Substitutions in a nanobody against a putative pterin-4-alpha-carbinolamine dehydratase

The binder covers a mostly helical surface of a putative pterin-4-alpha-carbinolamine dehydratase from the Parcubacteria group. Charged and polar side chains lie there beside a nonpolar patch, with a histidine-bearing loop at the edge. Nothing here is measured in an assay: all structures and all effects on binding are computed.

Target sequence: MRKAEIVYTVAMAKHCIPCEISAASMLAKEISFRLPALPGWRAENNHHLIKDFKFSDFKSALEFVNKVGSLAEEEGHHPDIELAWGKVTIKLFTHSISGLSENDFLMAEFIEALANKN

Starting binder, a 124-residue nanobody: QVQLVESGGGLVQAGGSLRLSCAASRRTSIFLTMAWFRQAPGKEREFVAKISFTGRTITYGDSVKGRFTISRDNAEYLVYLQMDSLKPEDTAVYYCAAADFIPRSTAAESFDYWGQGTQVTVSS

This is the structural model for those sequences.
């Protein structure tokens, strides 16, 4: 493996890091700057990210939930998940800071990659 | 149906390097875990390496640690095994494997999808 390829792989492998209890939540300006990179996601009250994912049936939605759950366990950062027939709602925020952190945006990016079939 | 297809196998001298690739024949979903196993004639299948979807969890078999590097390209649905400092004992058929979860173990039974294998032969 070439060194450039190794560095590239490591740089693309950003991961969730535990937030300090005293860390400040993201401010509205940063959230507004970051949000366009996550089409279909919205930030409610600068407190949490939320998106609805649509599926053709309950089985497909459940499979997505299980993949998100496995990802969340690995990263140590867990969304609120609502499963319904043909629909999954993902809600992300950082409890320890009562708002949004880098982890929330990173998890949203990972979840988008799990949902993307093409 | 998903098929995993290995490539990059061949004959190489001891001390040399080789890079294996594994691709899904249909790009319908990203696997949460990709892995490499190998099997030499007359031996049990041996775990080589695994990597999670995000790359956070990477595990190597003891016999290859420090010499082999697993990586993945999720955009292209590819996984690689860079094999450096090859030894004759690395001679085996190498299999790509995948799972739709993140296994805590390295047992072959934890993986649901398998390729046909690619031969790697390391001459002395």

Numbering runs sequentially along each chain rather than by an antibody scheme. All substitutions are in the binder, and each mutant is built on and compared with the parent sequence, meaning the best design so far.

At the start, the binder's CDR2 makes most of the contacts. Its F53 lies against target F110, A113 and L114, while S52 and T57 hydrogen-bond to target E74. Binder T54 hydrogen-bonds to target E75, and R56 forms a salt bridge with it. Binder L32 in CDR1 and D100 in CDR3 meet target K67, and I102 rests on target S70 and E74.

Under F101G, predicted affinity for the target roughly holds steady. Neither the phenylalanine nor the glycine keeps a lasting contact from this CDR3 position, so the ring seems to contribute little in this pose. Elsewhere, binder F53 gains target L71, while T57 loses its backbone hydrogen bond to target E74 and D100 its packing on target K67. The parent sequence stays.

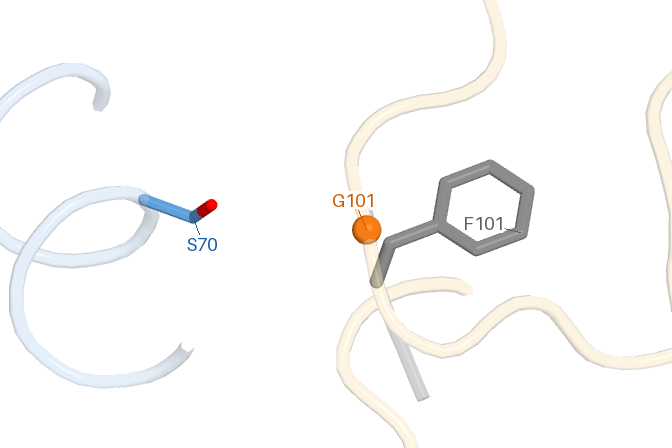
F101G near target S70, with the old side chain in gray, the new one in orange and target residues in blue. Only one of the repeated predictions is pictured each time, with dashes for its possible hydrogen bonds; the text goes by what most predictions agree on, which may be fewer bonds.

S29K+F53I+I102H, when compared with the parent sequence, produces looser predicted binding, and the mutant has no reliable placement on the target. Binder S29 has no lasting contact to lose, but F53 covers the nonpolar patch and I102 lies on target S70 and E74. A smaller side chain at 53 or a more polar one at 102 could be responsible, though the effects cannot be separated.

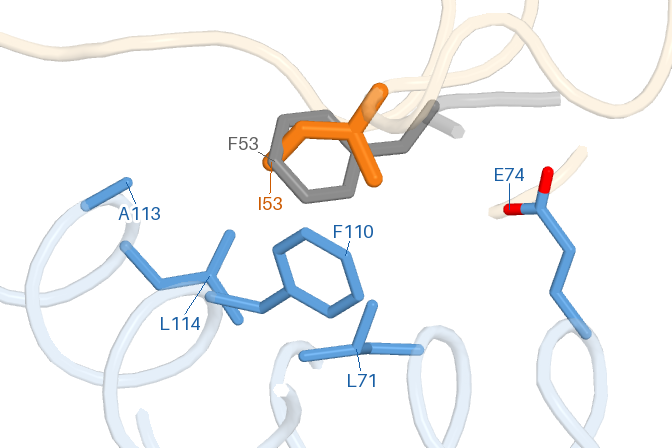
F53I with target L71, E74, F110, A113 and L114.

Against the target, the D100Y form is predicted to perform worse than the parent sequence. The aspartate forms a salt bridge with target K67, whereas the tyrosine mutant settles into no dependable pose. Trading a small, complementary charge for a bulky neutral ring is the likely cost.

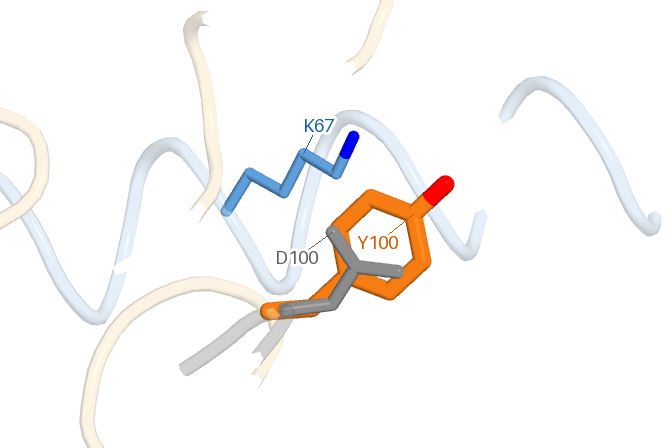
D100Y overlaid on the parent pose, beside target K67.

With R56Y, the modelled hold of the binder on the target loosens, and its position becomes uncertain. The arginine lies along target H15, E74 and E75, hydrogen-bonds to the backbone of C16 and E74, and pairs with the charge of E75. Tyrosine cannot form that salt bridge, which suggests that this acidic corner prefers a positive side chain.

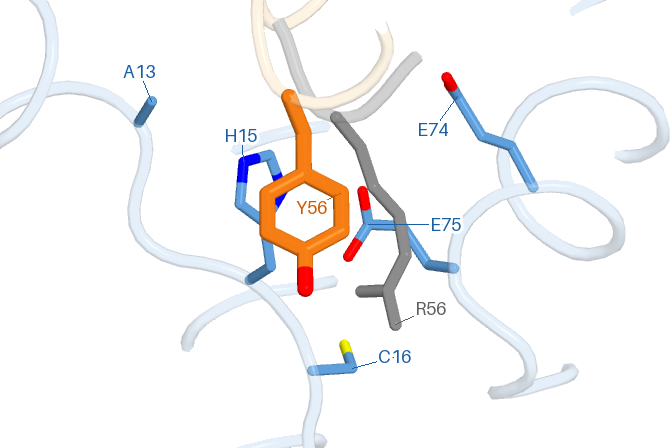
R56Y overlaid on the parent pose, with target A13, H15, C16, E74 and E75.

Incorporating G55D is expected to reduce affinity. The glycine only grazes target H15, and the mutant cannot be placed with confidence, so the contacts explain little. One possibility is that a negative charge is unwelcome on a loop that faces target E74 and E75.

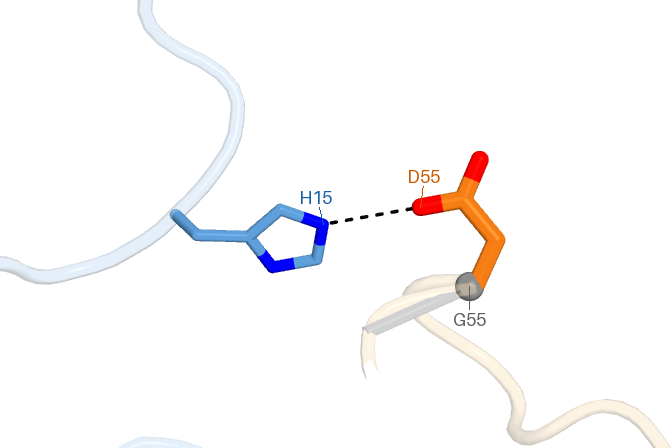
G55D beside target H15.

Owing to I30T+G55F+R56K, the predicted complex strengthens, and the binder shifts on the target. Where I30 only brushes target K67 and A113, T30 makes a backbone hydrogen bond to K67 and rests against K117. F55 lightly touches target V10. K56 keeps the positive charge, the packing on target H15 and E74 and the bond to the E74 backbone, but lacks the arginine's links to C16 and E75. No single substitution can be credited, and all three enter the parent sequence.

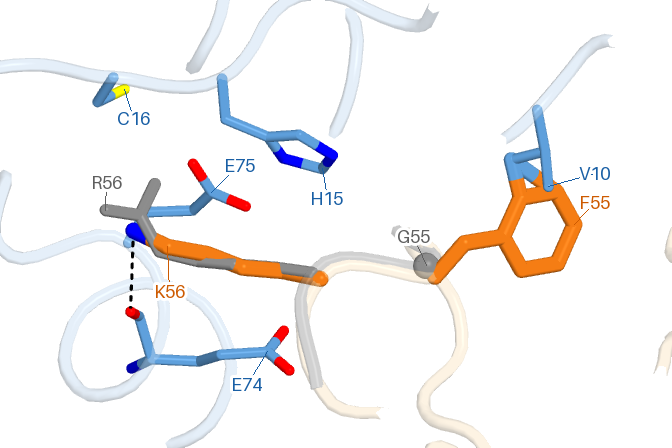
R56K and G55F with target V10, H15, C16, E74 and E75.

Under F53W, computed affinity goes up. In the parent, the phenylalanine contacts target A113 and L114; the larger indole also reaches L71, probably covering the nonpolar patch more fully. The pose moves again, bringing binder L32 onto target L71, F101 onto target N66 and K56 into a salt bridge with target E75, while T54 gives up its hydrogen bond to E75. W53 is carried forward.

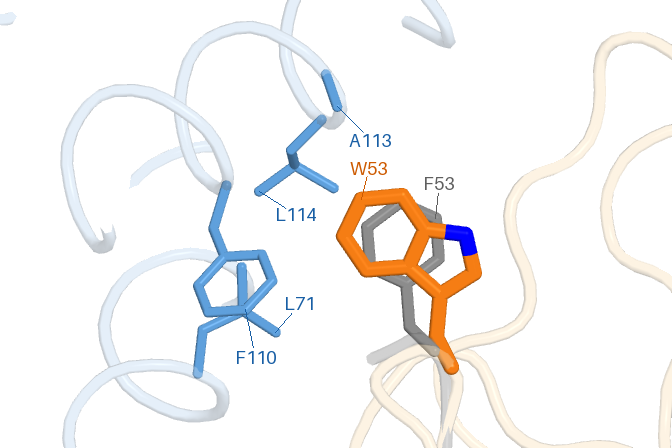
F53W with target L71, F110, A113 and L114.

W53Y, set beside the parent sequence, gives looser binding in the prediction. The binder shifts, and the tyrosine hydrogen-bonds to the backbone of target A113 and lies against K117 instead of packing on L71, A113 and L114. The new polar contact apparently does not repay the lost nonpolar cover, and the tryptophan stays.

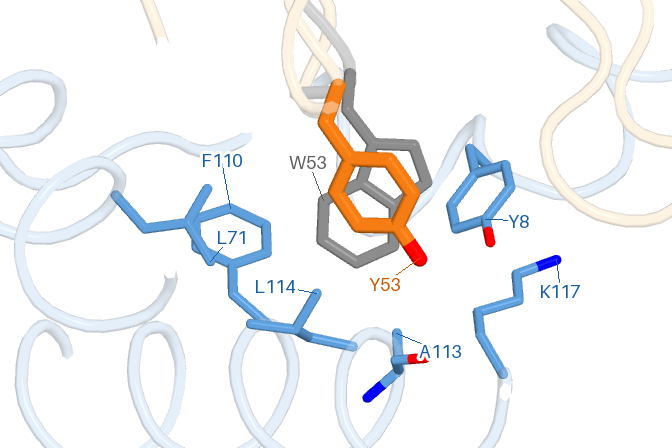
W53Y with target Y8, L71, F110, A113, L114 and K117.

The T28I+L32G+F55N form is predicted to perform far worse than the parent sequence, with no convincing pose. Binder T28 has no regular partner, but L32 sits on target K67 and L71, and F55 now rests on target A11. Removing the leucine side chain plausibly leaves a gap, although the other two substitutions may share the blame.

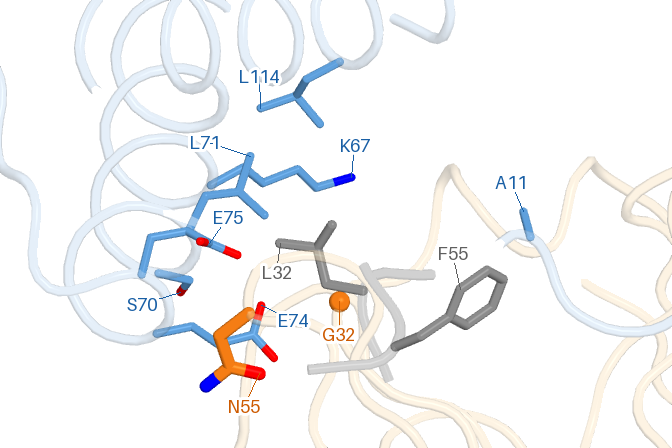
L32G and F55N overlaid on the parent pose, with target A11, K67, S70, L71, E74, E75 and L114.

With T28F+L32N+T54H, the computed hold on the target loosens sharply, and the binding position is unresolved. Position 28 again has no contact to lose, while a polar amide replaces the leucine next to target L71. Binder T54 bonds through its backbone to target H15, hydrogen-bonds to E74 and touches F110, a niche that may be too snug for histidine. The individual costs are unknown.

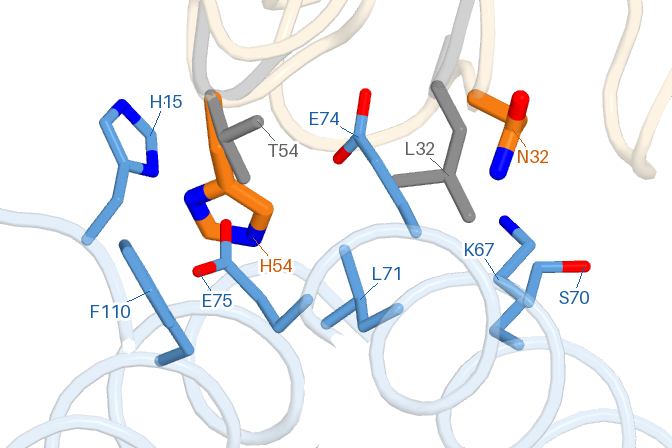
T54H and L32N overlaid on the parent pose, with target H15, K67, S70, L71, E74, E75 and F110.

Incorporating L32I+K56E+F101W is predicted to reduce affinity greatly, leaving no trustworthy pose. Glutamate at 56 turns the salt-bridge partner of target E75 into a like charge, so repulsion is a reasonable suspect. However, the mutant also changes the branching of the side chain on target K67 and L71 and enlarges the ring on target N66 and K67, and either could matter.

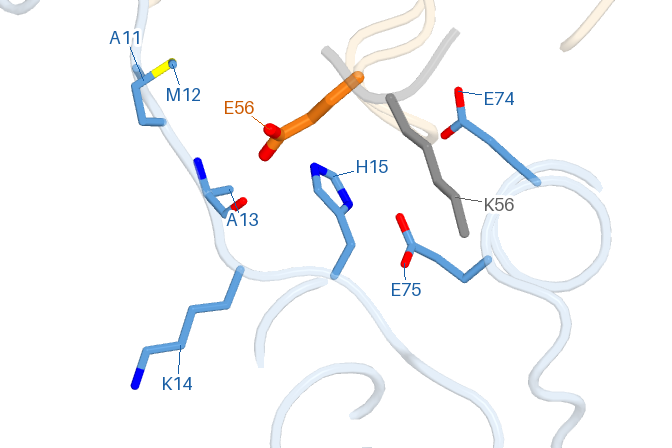
K56E overlaid on the parent pose, with target A11, M12, A13, K14, H15, E74 and E75.

Owing to F101L, the modelled complex strengthens. The phenylalanine, idle in the starting pose, by now packs against target N66 and K67. Leucine keeps those contacts and adds S70, perhaps because a branched aliphatic side chain fits this helix face better than a flat ring. L101 joins the parent sequence.

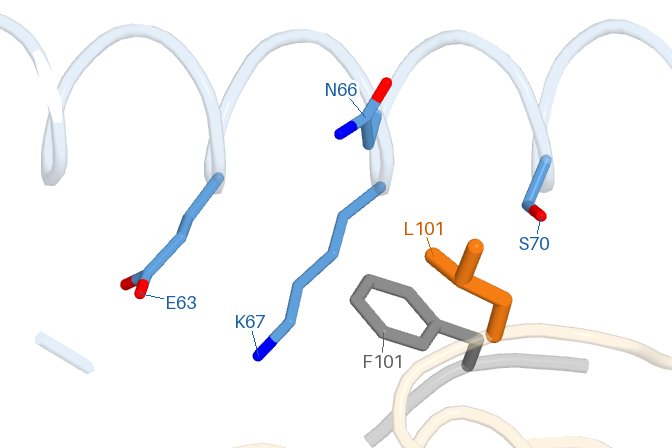
F101L with target E63, N66, K67 and S70.

Under T57I, predicted affinity goes down. The threonine hydrogen-bonds to target E74 through both its backbone and its side chain, while the isoleucine merely leans on that residue. The two are similarly branched, which points to the hydroxyl, and the bonding it supports, as the useful feature.

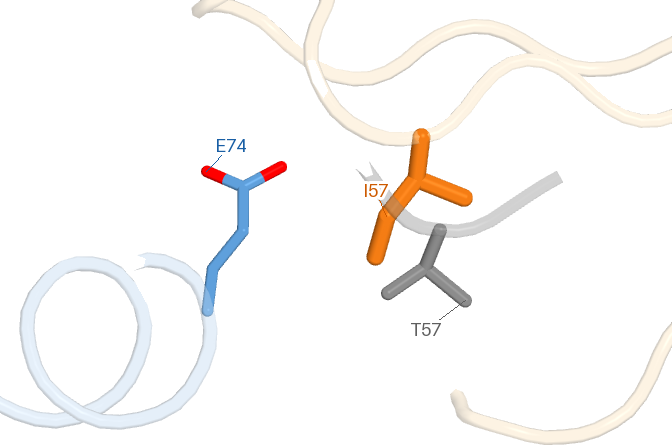
T57I beside target E74.

F55L, when compared with the parent sequence, produces about equivalent predicted binding. The phenylalanine only skims target H15 in the current pose, and the leucine has no persistent contact. The ring therefore appears dispensable, but with nothing gained the parent keeps F55.

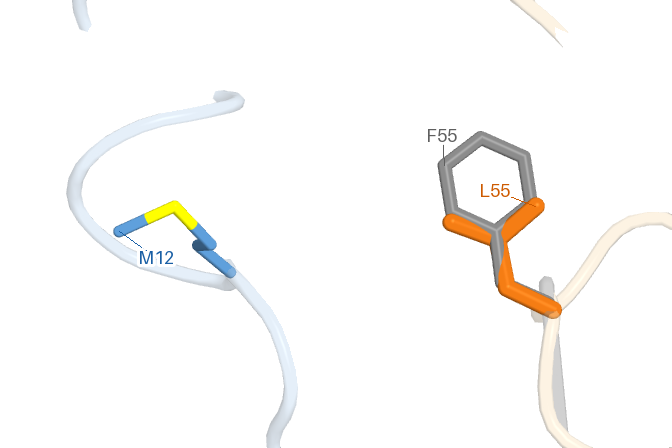
F55L near target M12.

Against the target, the L101S form is expected to perform worse than the parent sequence. Serine hardly reaches target S70 and leaves N66 and K67 uncovered. A small residue costs little here in the starting design, so size seems to matter only once the position lies against the helix.

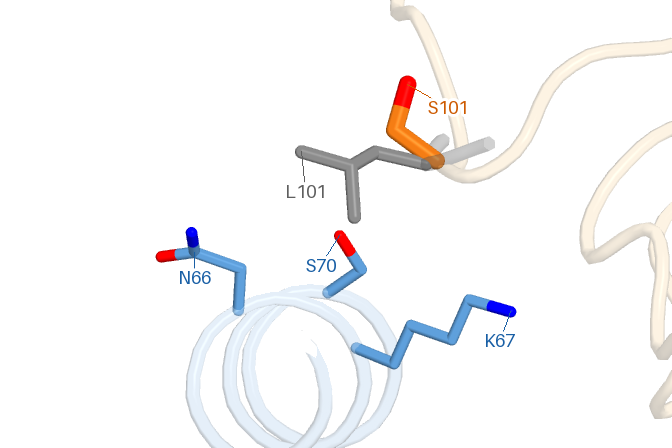
L101S with target N66, K67 and S70.

With I102K, the predicted hold loosens greatly. The backbone hydrogen bond to target S70 survives, but the isoleucine's packing on S70 and E74 disappears, and binder K56 gains a bond to the backbone of target E75 without rescuing the mutant. The lysine forms no salt bridge with nearby E74, suggesting that this spot calls for compact nonpolar bulk rather than an opposite charge.

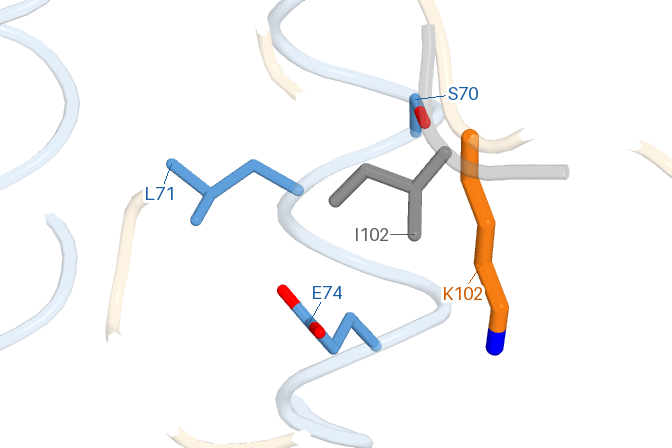
I102K with target S70, L71 and E74.

Incorporating S52G+W53F+I102L is predicted to cut affinity steeply, and no reliable pose emerges. Glycine removes the hydroxyl that bonds to target E74, phenylalanine shrinks a ring that now spans target Y8, L71, A113 and L114, and leucine reshapes the contact with target S70 and E74. The earlier gain from F53W suggests that reversing it contributes, but the shares cannot be assigned.

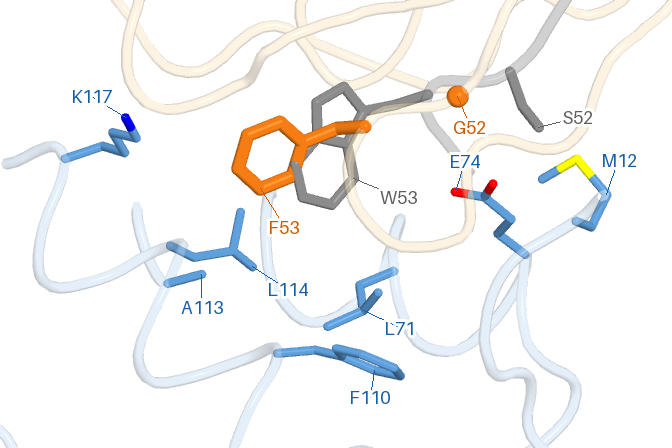
W53F and S52G with target M12, L71, E74, F110, A113, L114 and K117.

Owing to L101R, the computed complex weakens. Arginine makes only a glancing contact with target S70, in place of the leucine's packing on N66, K67 and S70. As with serine, lost nonpolar contact is the likely cause, and a positive charge near target K67 may add to it. The parent sequence stays.

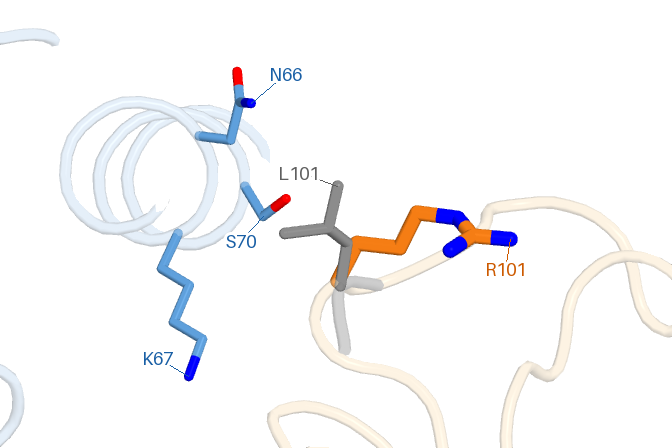
L101R with target N66, K67 and S70.

The best design overall carries I30T+F53W+G55F+R56K+F101L. It is predicted to bind far better than the starting nanobody, although confidence in its modelled interface is only moderate.

Final sequence: QVQLVESGGGLVQAGGSLRLSCAASRRTSTFLTMAWFRQAPGKEREFVAKISWTFKTITYGDSVKGRFTISRDNAEYLVYLQMDSLKPEDTAVYYCAAADLIPRSTAAESFDYWGQGTQVTVSS

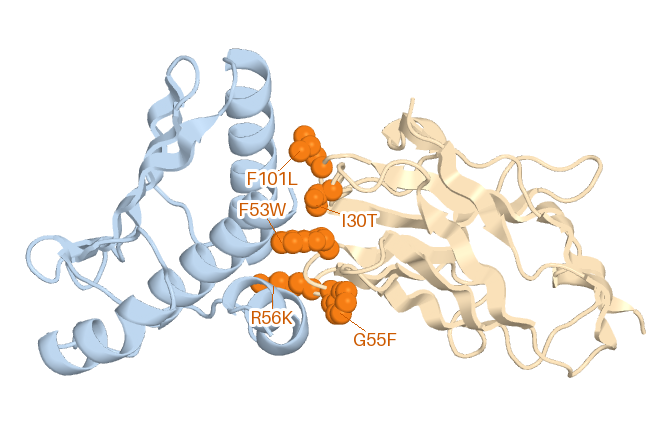
The whole final complex, with the target in pale blue, the binder in pale orange and the side chains that differ from the start as orange spheres.

For this target, the predictions favor broad nonpolar cover beside a cluster of hydrogen bonds. Binder position 53 does best with tryptophan, spread over target Y8, L71, A113 and L114. Target E74 is the polar hub, served by the small hydroxyl residues S52, T54 and T57, of which T57 is tested alone. Position 56 suits a positive side chain near target E75, and the starting design prefers aspartate to tyrosine at 100, opposite target K67.

Along the helix from target N66 to E74, the predictions favor aliphatic residues: leucine at 101, isoleucine at 102 and probably leucine at 32, which is changed only in combinations. Binder T30 adds a backbone bond to target K67, and framework residues N74 and Y77 reach target K117, though their separate worth is untested. Position 55 accepts phenylalanine or leucine. The changes to avoid, by these predictions, are acidic residues at 55 and probably 56, tyrosine at 53 or 56, loss of the hydroxyl at 57, and polar or charged side chains at 101 and 102.